A tryptophan on one of the target's helices is the landmark of this site, which also offers tyrosines, leucines, a proline and several charged side chains. The target is a DUF5069 domain-containing protein from Verrucomicrobiota, possibly a single domain of it, and the binder is a nanobody.

Target sequence: MSTTLEYKDLTKEAPRSPRERLGGYILLARAIDKGRATLAGKNGEYHFDCPLDNYLFGFKEVKGADVKALLEKGATDEEIVAWFNTNGATKTPEEIAEFGKNVEGYRPYDDPEKRDWFVGEATKSGLDPAKVTLFDWLEVDDKQSYQS

Starting nanobody: EVQLLESGGGLVQAGDSLRLSCAASGRTIKNSDVGWFRQAPGKEREFVAAILGRGGYPYYADSVKGRFTISRDNAKNTVYLQMNSLKPEDTAIYYCAAASKFSLRPLSEESSYDYWGQGTQVTVSS

Structure prediction before any mutation:
Amino acid sequence: MSTTLEYKDLTKEAPRSPRERLGGYILLARAIDKGRATLAGKNGEYHFDCPLDNYLFGFKEVKGADVKALLEKGATDEEIVAWFNTNGATKTPEEIAEFGKNVEGYRPYDDPEKRDWFVGEATKSGLDPAKVTLFDWLEVDDKQSYQS
Amino acid sequence: EVQLLESGGGLVQAGDSLRLSCAASGRTIKNSDVGWFRQAPGKEREFVAAILGRGGYPYYADSVKGRFTISRDNAKNTVYLQMNSLKPEDTAIYYCAAASKFSLRPLSEESSYDYWGQGTQVTVSS
Repeated sequence: MSTTLEYKDLTKEAPRSPRERLGGYILLARAIDKGRATLAGKNGEYHFDCPLDNYLFGFKEVKGADVKALLEKGATDEEIVAWFNTNGATKTPEEIAEFGKNVEGYRPYDDPEKRDWFVGEATKSGLDPAKVTLFDWLEVDDKQSYQS
Repeated sequence: EVQLLESGGGLVQAGDSLRLSCAASGRTIKNSDVGWFRQAPGKEREFVAAILGRGGYPYYADSVKGRFTISRDNAKNTVYLQMNSLKPEDTAIYYCAAASKFSLRPLSEESSYDYWGQGTQVTVSS
């Protein structure tokens, strides 16, 4: 029987993938890991309420501060999903799935505003910038942050 | 390259309003995160507000919440900072900054931005 808030120590291992769905919501599992670790002082180089988290928070029209307050009270993953289902903007399952597909498919190489930056970063990670999404790069960058 | 030009600064009385503009040229910033920072004489530059490139989600320093509003007009390639209820402590040079990268750090940090304007002076007399 668990009676304590569990958190992942992000100084030792990466948060869940940005691709992982929780209640159908992309990015949510990752944001929760970062938020819990932040409250425990174990977030390392990861930042809760960053622009990536705010793609989801903006889509649902909720605030990172409200999500953090739930985590402070020890909300489980399931309780946070239930909160997202009933707070902010109403979204159908189809809208949630389409949001996830669009965010997961984002390719900075095809975005003139981000292309030069992404070419540099993806190449440093050993990836072909023209062939990968932002999330492909994030997953590799996460793994590489803990290689020794 | 993108060039950022701040305008709308000036001398006003406490309680007045001003609207700052950050106009971009050379490249669109419609998908760029944009921030406003300010530096008072003898102090470090500090975060004021930012707006997320997609979705337009705004962020504010605690000292300006409820008084300042950041907004974006993509047709004009311009970001605005509406400053209401100005106080003498708001006196500073205000800088606009834009990200041509996807930042993994909070938008309140200067390292999230790679293009900076030259600044516009705001002076609030008591």

Every structure and outcome here comes from computation, and none from measurement. Residues are numbered sequentially along each chain, without an antibody numbering scheme. Each variant is made from and compared with the baseline, the best design so far, beginning with the starting nanobody.

Q: Binder F102, in CDR3, rests against target L52, Y55, W117 and L134. What does F102A do?

A: The variant is expected to be a weaker binder and is set aside. The model cannot place it reliably, so its contacts are unknown. Alanine is probably too small to cover this hydrophobic patch.

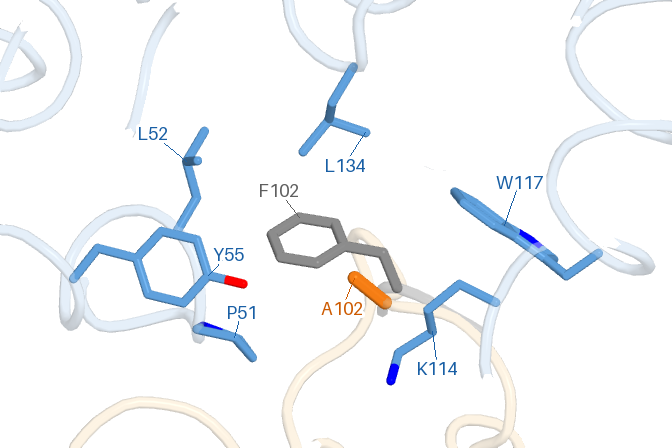
F102A laid onto the baseline pose near target Y55, W117 and L134, with the old side chain gray, the new one orange and target residues blue. Each close-up shows one of several predicted models, with close polar atoms joined by dashes; the text follows the consensus of the predictions, so the two can differ.

Q: Binder K101, also in CDR3, lies against target W117. How does K101Y fare?

A: It outperforms the baseline in silico and is carried forward. Y101 still contacts target W117, and its ring plausibly meets the tryptophan over a broader surface than a flexible lysine does. Elsewhere, binder framework residue K65 moves near the similarly charged target K63.

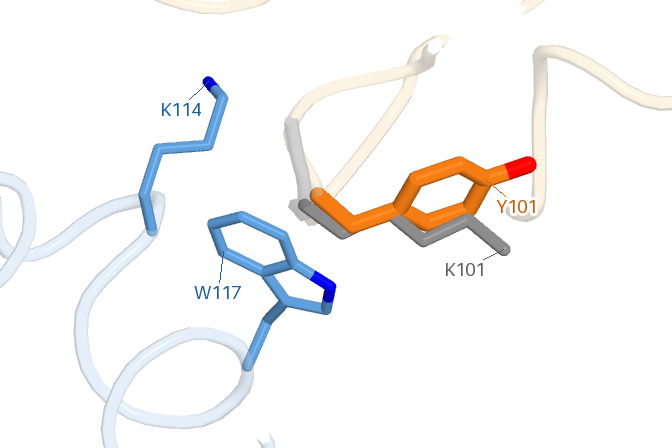
K101Y beside target K114 and W117.

Q: Binder S103 in CDR3 only grazes target P51. What follows from S103I?

A: The predicted effect is strongly negative, and serine stays. No dependable pose emerges. There may be too little room beside the proline for a bulky, branched side chain.

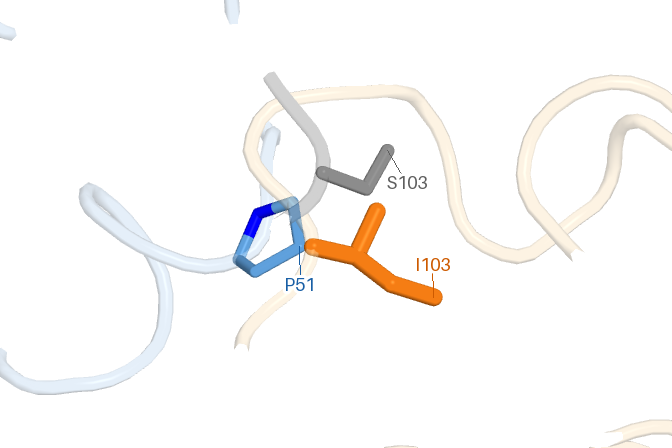
S103I laid onto the baseline pose beside target P51.

Q: In CDR2, binder R54 leans on target Y55 and Y106. What happens with R54T?

A: By the model, the variant is less likely to bind, so it is dropped. Its placement is uncertain, but a short threonine may fail to reach the tyrosine rings that arginine's long chain lies against.

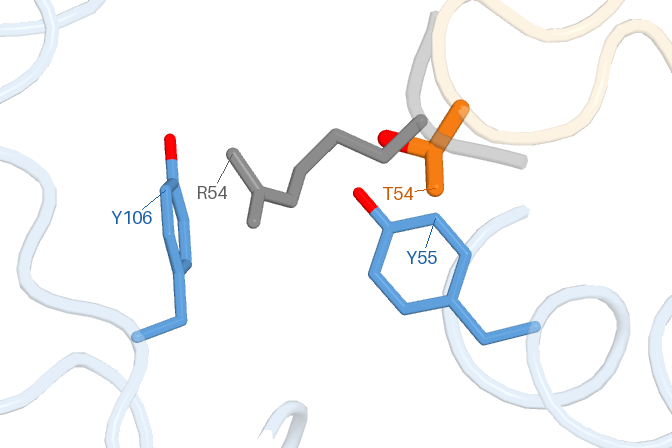
R54T with target Y55 and Y106.

Q: Binder Y101 contacts target W117. What is the effect of Y101L?

A: It underperforms badly in silico and has no trustworthy pose, so tyrosine remains. Hydrophobicity alone seems insufficient here; the flat ring, its hydroxyl or both may matter.

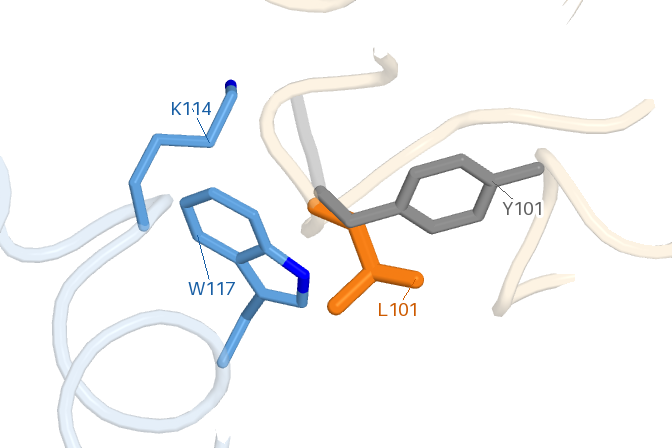
Y101L beside target K114 and W117.

Q: Binder Y57 in CDR2 touches target G58 and hydrogen-bonds to the backbone of target V62. How does Y57F compare?

A: The predicted effect is about neutral, and the baseline keeps tyrosine. The phenylalanine cannot form that hydrogen bond, but sits against target G58 and E61. This suggests that the bond contributes little, or that the new packing offsets its loss.

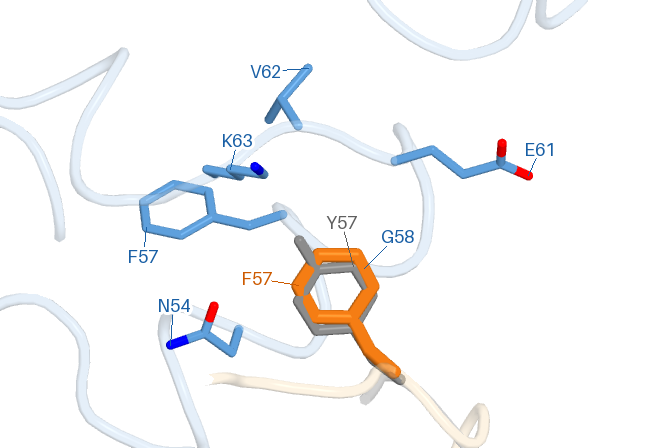
Y57F near target G58, E61 and V62.

Q: Binder F102 now contacts target P51, L52, Y55, W117 and L134. What does F102V do?

A: The modelled interface improves, and this variant becomes the baseline. V102 touches target K114, W117 and L134, while binder Y57 loses its bond to target V62. The contacts alone do not explain the gain. Given the alanine result, a medium-sized hydrophobic group may cover the patch well enough while fitting more easily than a ring.

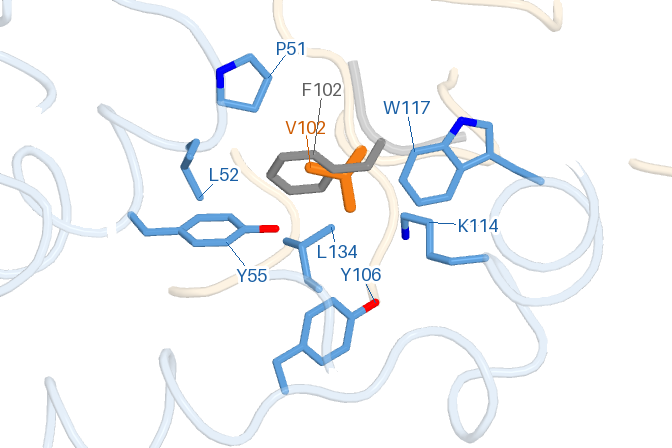
F102V among target Y55, K114, W117 and L134.

Q: Binder L104 in CDR3 rests on target L138. What comes of L104K?

A: The variant is expected to be a much stronger binder, and the mutation is kept. K104 lies along target W137 and forms a salt bridge with target D141. Lysine probably suits this spot because its hydrocarbon stem can cover the ring while its charged tip reaches the acid.

Elsewhere, binder T28 trades packing for a hydrogen bond with target E113, binder Y57 shifts from target E61 to F59, and binder V102 leaves target K114.

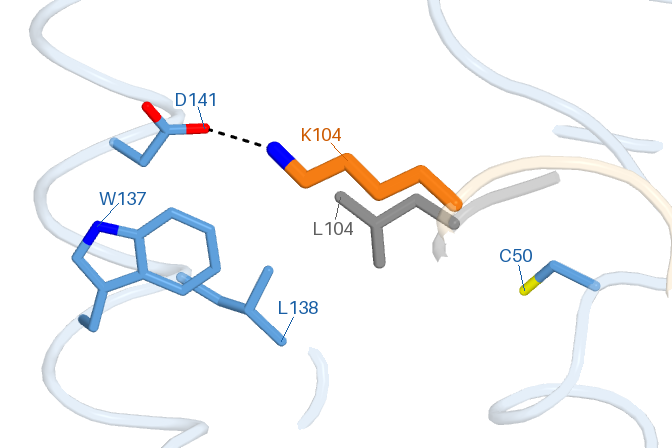
L104K with target W137, L138 and D141.

Q: Binder D33 in CDR1 skims target P51. In CDR2, binder L52 contacts target P51, N54 and Y55, while binder Y59 touches target N54 and hydrogen-bonds to its side chain and to the backbone of target N54 and G58. How does D33H+L52I+Y59M fare?

A: It is far less likely to bind, by the model, and is discarded with no reliable pose. Methionine cannot reproduce tyrosine's hydrogen bonds, and isoleucine branches closer to the backbone than leucine, but no single mutation can be blamed.

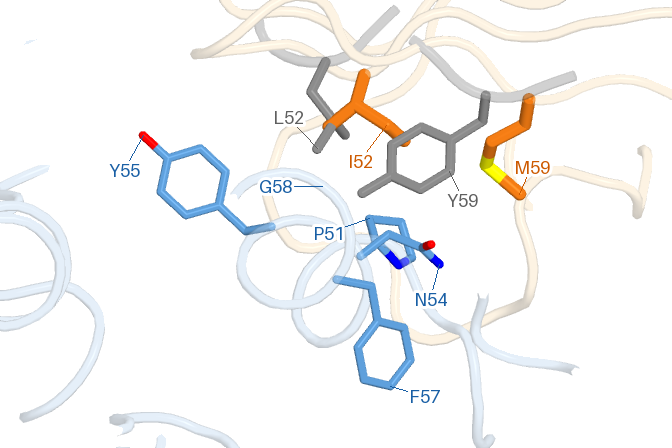
L52I and Y59M near target P51, N54, Y55 and G58.

Q: Binder T28 in CDR1 hydrogen-bonds to target E113. What does T28N change?

A: The modelled interface deteriorates sharply, so threonine stays. N28 makes only glancing contact with target E113, and among other shifts, binder Y59 loses its bond to the backbone of target N54. Although asparagine is polar too, its amide probably cannot take up the position of threonine's hydroxyl.

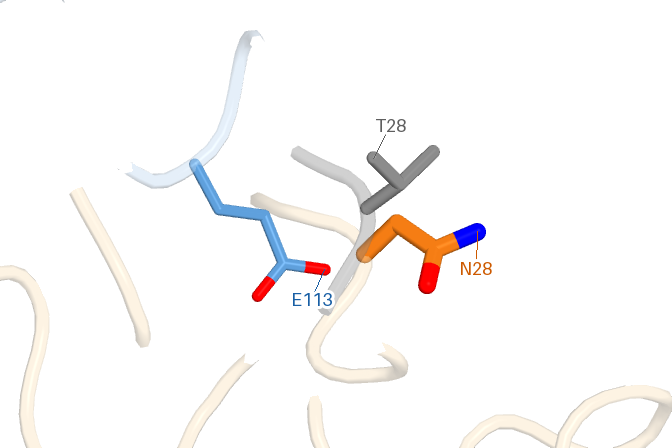
T28N beside target E113.

Q: Binder P106 in CDR3 sits against target H47. What results from P106G?

A: The predicted effect is large and negative, and proline is retained. G106 merely brushes target H47, D49 and C50, although binder T28 gains packing against target E113. Glycine removes the ring's contact surface and probably loosens the loop.

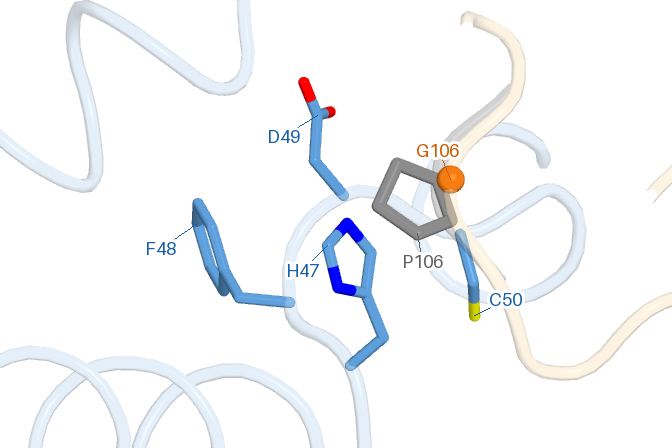
P106G with target H47, F48, D49 and C50.

Q: Binder K30 in CDR1 hydrogen-bonds through its backbone to target E113. Binder R54 contacts target Y55 and Y106 and bonds to the backbone of target N102, while binder S111 in CDR3 has no steady partner. What does K30S+R54L+S111E do?

A: It outperforms the baseline in silico, and all three mutations are carried forward. Binder S30 keeps the backbone bond, L54 keeps both tyrosine contacts without the bond to target N102, and E111 makes no lasting contact. Binder D33 and K65 settle against target P51 and K63, respectively. Binder Y59 loses its bond to the target N54 side chain, and binder L107 leaves target P51. Leucine may suit the tyrosine pair, but its contribution is not isolated.

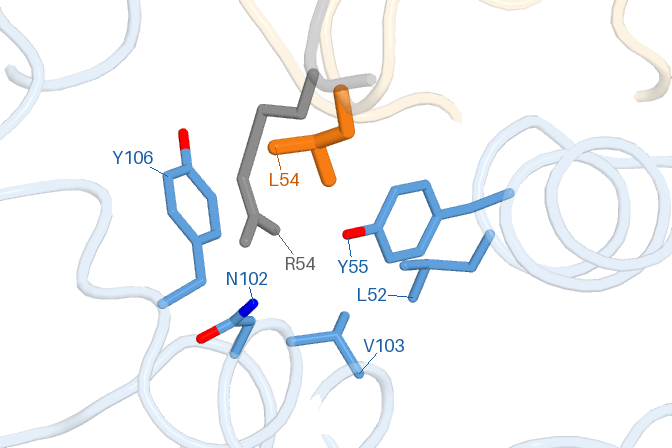
R54L near target Y55, N102 and Y106.

Q: Binder T28 bonds to target E113, binder L54 contacts target Y55 and Y106, and binder Y101 meets target W117. How does T28H+L54I+Y101V compare?

A: The variant is expected to be a much weaker binder and is not kept. Binder I54 and V101 retain their partners, but H28 scarcely reaches target E113, even as binder S30 and N31 gain contacts with it. Losing the threonine bond and the tyrosine ring echoes earlier results, and either could contribute.

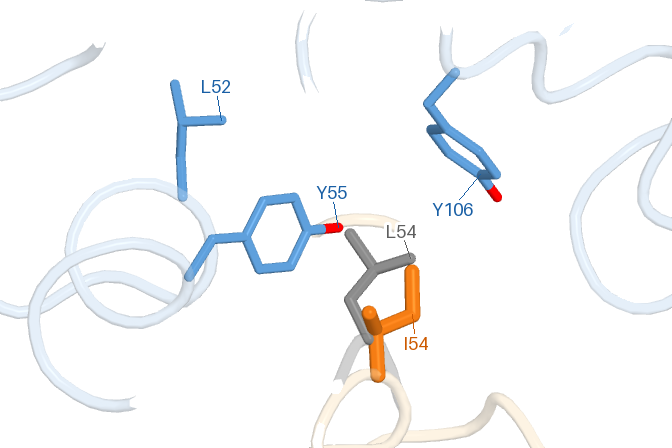
L54I with target L52, Y55 and Y106.

Q: In CDR1, binder R27 lightly touches target E113 and binder S30 makes a backbone bond to it, while binder Y101 lies on target W117. What follows from R27G+S30N+Y101F?

A: It underperforms by a wide margin in silico, leaving the baseline unchanged. There is no credible pose to inspect. Glycine could loosen CDR1, or the tyrosine hydroxyl could matter, but these possibilities cannot be separated.

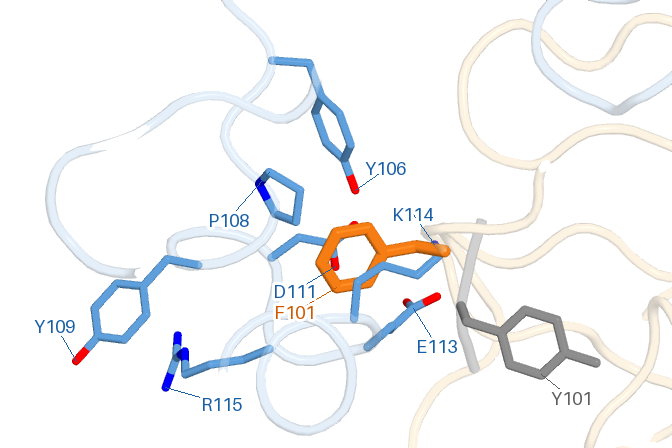
Y101F laid onto the baseline pose near target Y106, E113 and K114.

Q: Binder S30 makes a backbone bond to target E113, binder Y101 contacts target W117, and binder V102 contacts target W117 and L134. What happens when S30K+Y101K+V102F restores their starting identities?

A: The modelled interface deteriorates, and the baseline stands. Binder K30 and K101 keep the same partners, and F102 adds target L52 and Y55. However, binder D33 loses target P51 and binder L107 loses target N54, hinting that the nanobody sits slightly differently.

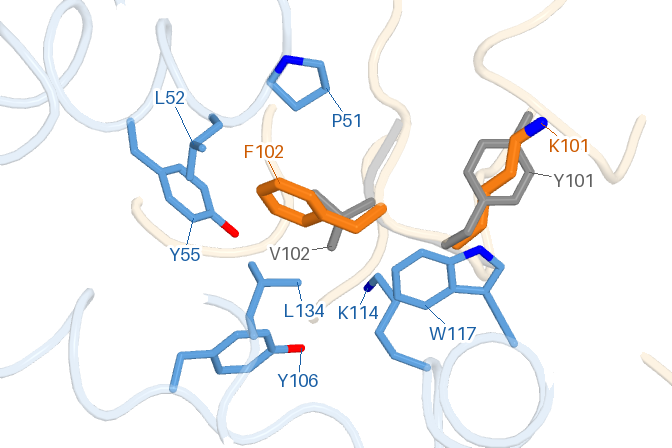
V102F and Y101K near target L52, Y55, W117 and L134.

Q: With binder V102 against target W117 and L134, what does V102F do alone?

A: The predicted effect is negative, so valine stays. F102 keeps both partners and adds target P51 and L52, but binder L107 again loses target N54. The larger ring may disturb packing farther along CDR3. This mutation could account for much of the preceding result, and it shows that touching more residues need not help.

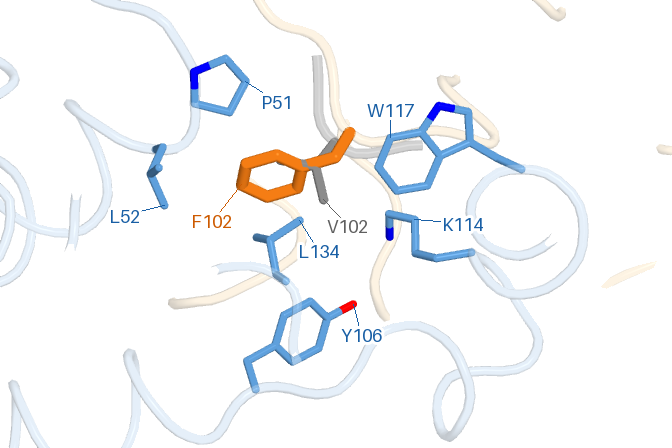
V102F among target P51, L52, W117 and L134.

Q: Binder I29 in CDR1 grazes target E113, binder L52 contacts target P51, N54 and Y55, and binder L54 meets target Y55 and Y106. How does I29R+L52I+L54E fare?

A: By the model, it is much less likely to bind, and it is dropped without a settled pose. Charges replace two hydrophobic side chains, and burying glutamate against the tyrosines could be costly, though the individual effects are unresolved.

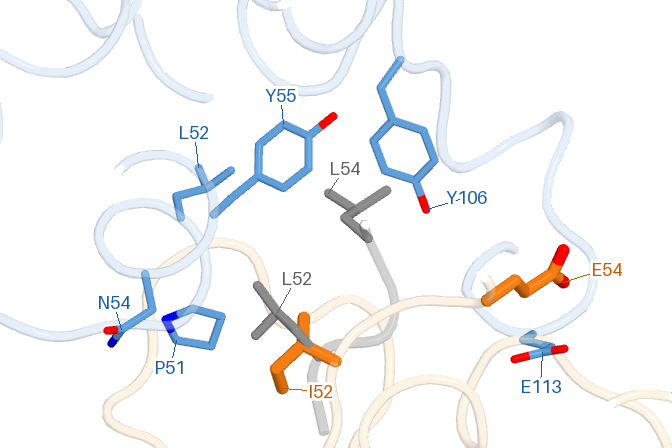
L52I and L54E laid onto the baseline pose near target P51, N54, Y55 and Y106.

Q: Binder L54 lies on target Y55 and Y106, binder Y57 on target Y55, G58 and F59, and binder S103 on target P51. What is the effect of L54N+Y57E+S103T?

A: The variant underperforms heavily in silico and is rejected. The model finds no convincing placement. Polar replacements may weaken CDR2 packing, and threonine may crowd the proline as proposed for isoleucine, but neither idea is tested alone.

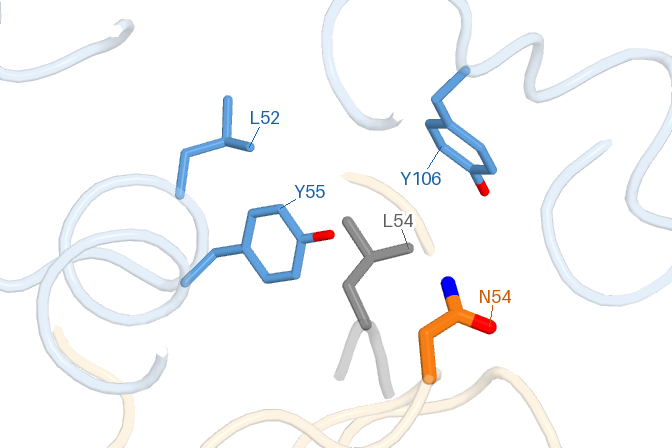
L54N with target L52, Y55 and Y106.

The best design overall is the last baseline, K30S+R54L+K101Y+F102V+L104K+S111E. Its interface is confidently modelled, and it is expected to be a much stronger binder than the starting nanobody.

Final sequence: EVQLLESGGGLVQAGDSLRLSCAASGRTISNSDVGWFRQAPGKEREFVAAILGLGGYPYYADSVKGRFTISRDNAKNTVYLQMNSLKPEDTAIYYCAAASYVSKRPLSEEESYDYWGQGTQVTVSS

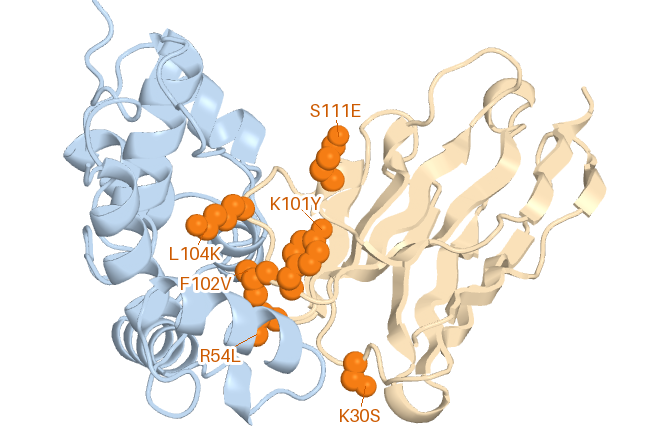
The final complex, with the target pale blue, the binder pale orange and side chains that differ from the start as orange spheres.

In the binder's CDR3, the predictions favor tyrosine at 101 against target W117, a medium-sized hydrophobic valine at 102 against target W117 and L134, and especially lysine at 104, reaching across target W137 to D141. They also favor a small serine at 103 beside target P51 and proline at 106 against target H47, to which binder R105 hydrogen-bonds.

In CDR1, they favor threonine at 28 for its bond to target E113, which the backbone of binder residues 30 to 32 also holds. In CDR2, the best model has leucines at 52 and 54 and tyrosines at 57 and 59, covering target P51, N54, Y55, G58 and Y106. Support for these comes mostly from combined mutations, and phenylalanine does about as well at 57 where tested.

The predictions argue against alanine or phenylalanine at binder position 102, leucine at 101, isoleucine at 103, glycine at 106, asparagine at 28 and threonine at 54. More tentatively, they discourage acidic or small polar side chains where CDR2 meets the target's aromatic rings.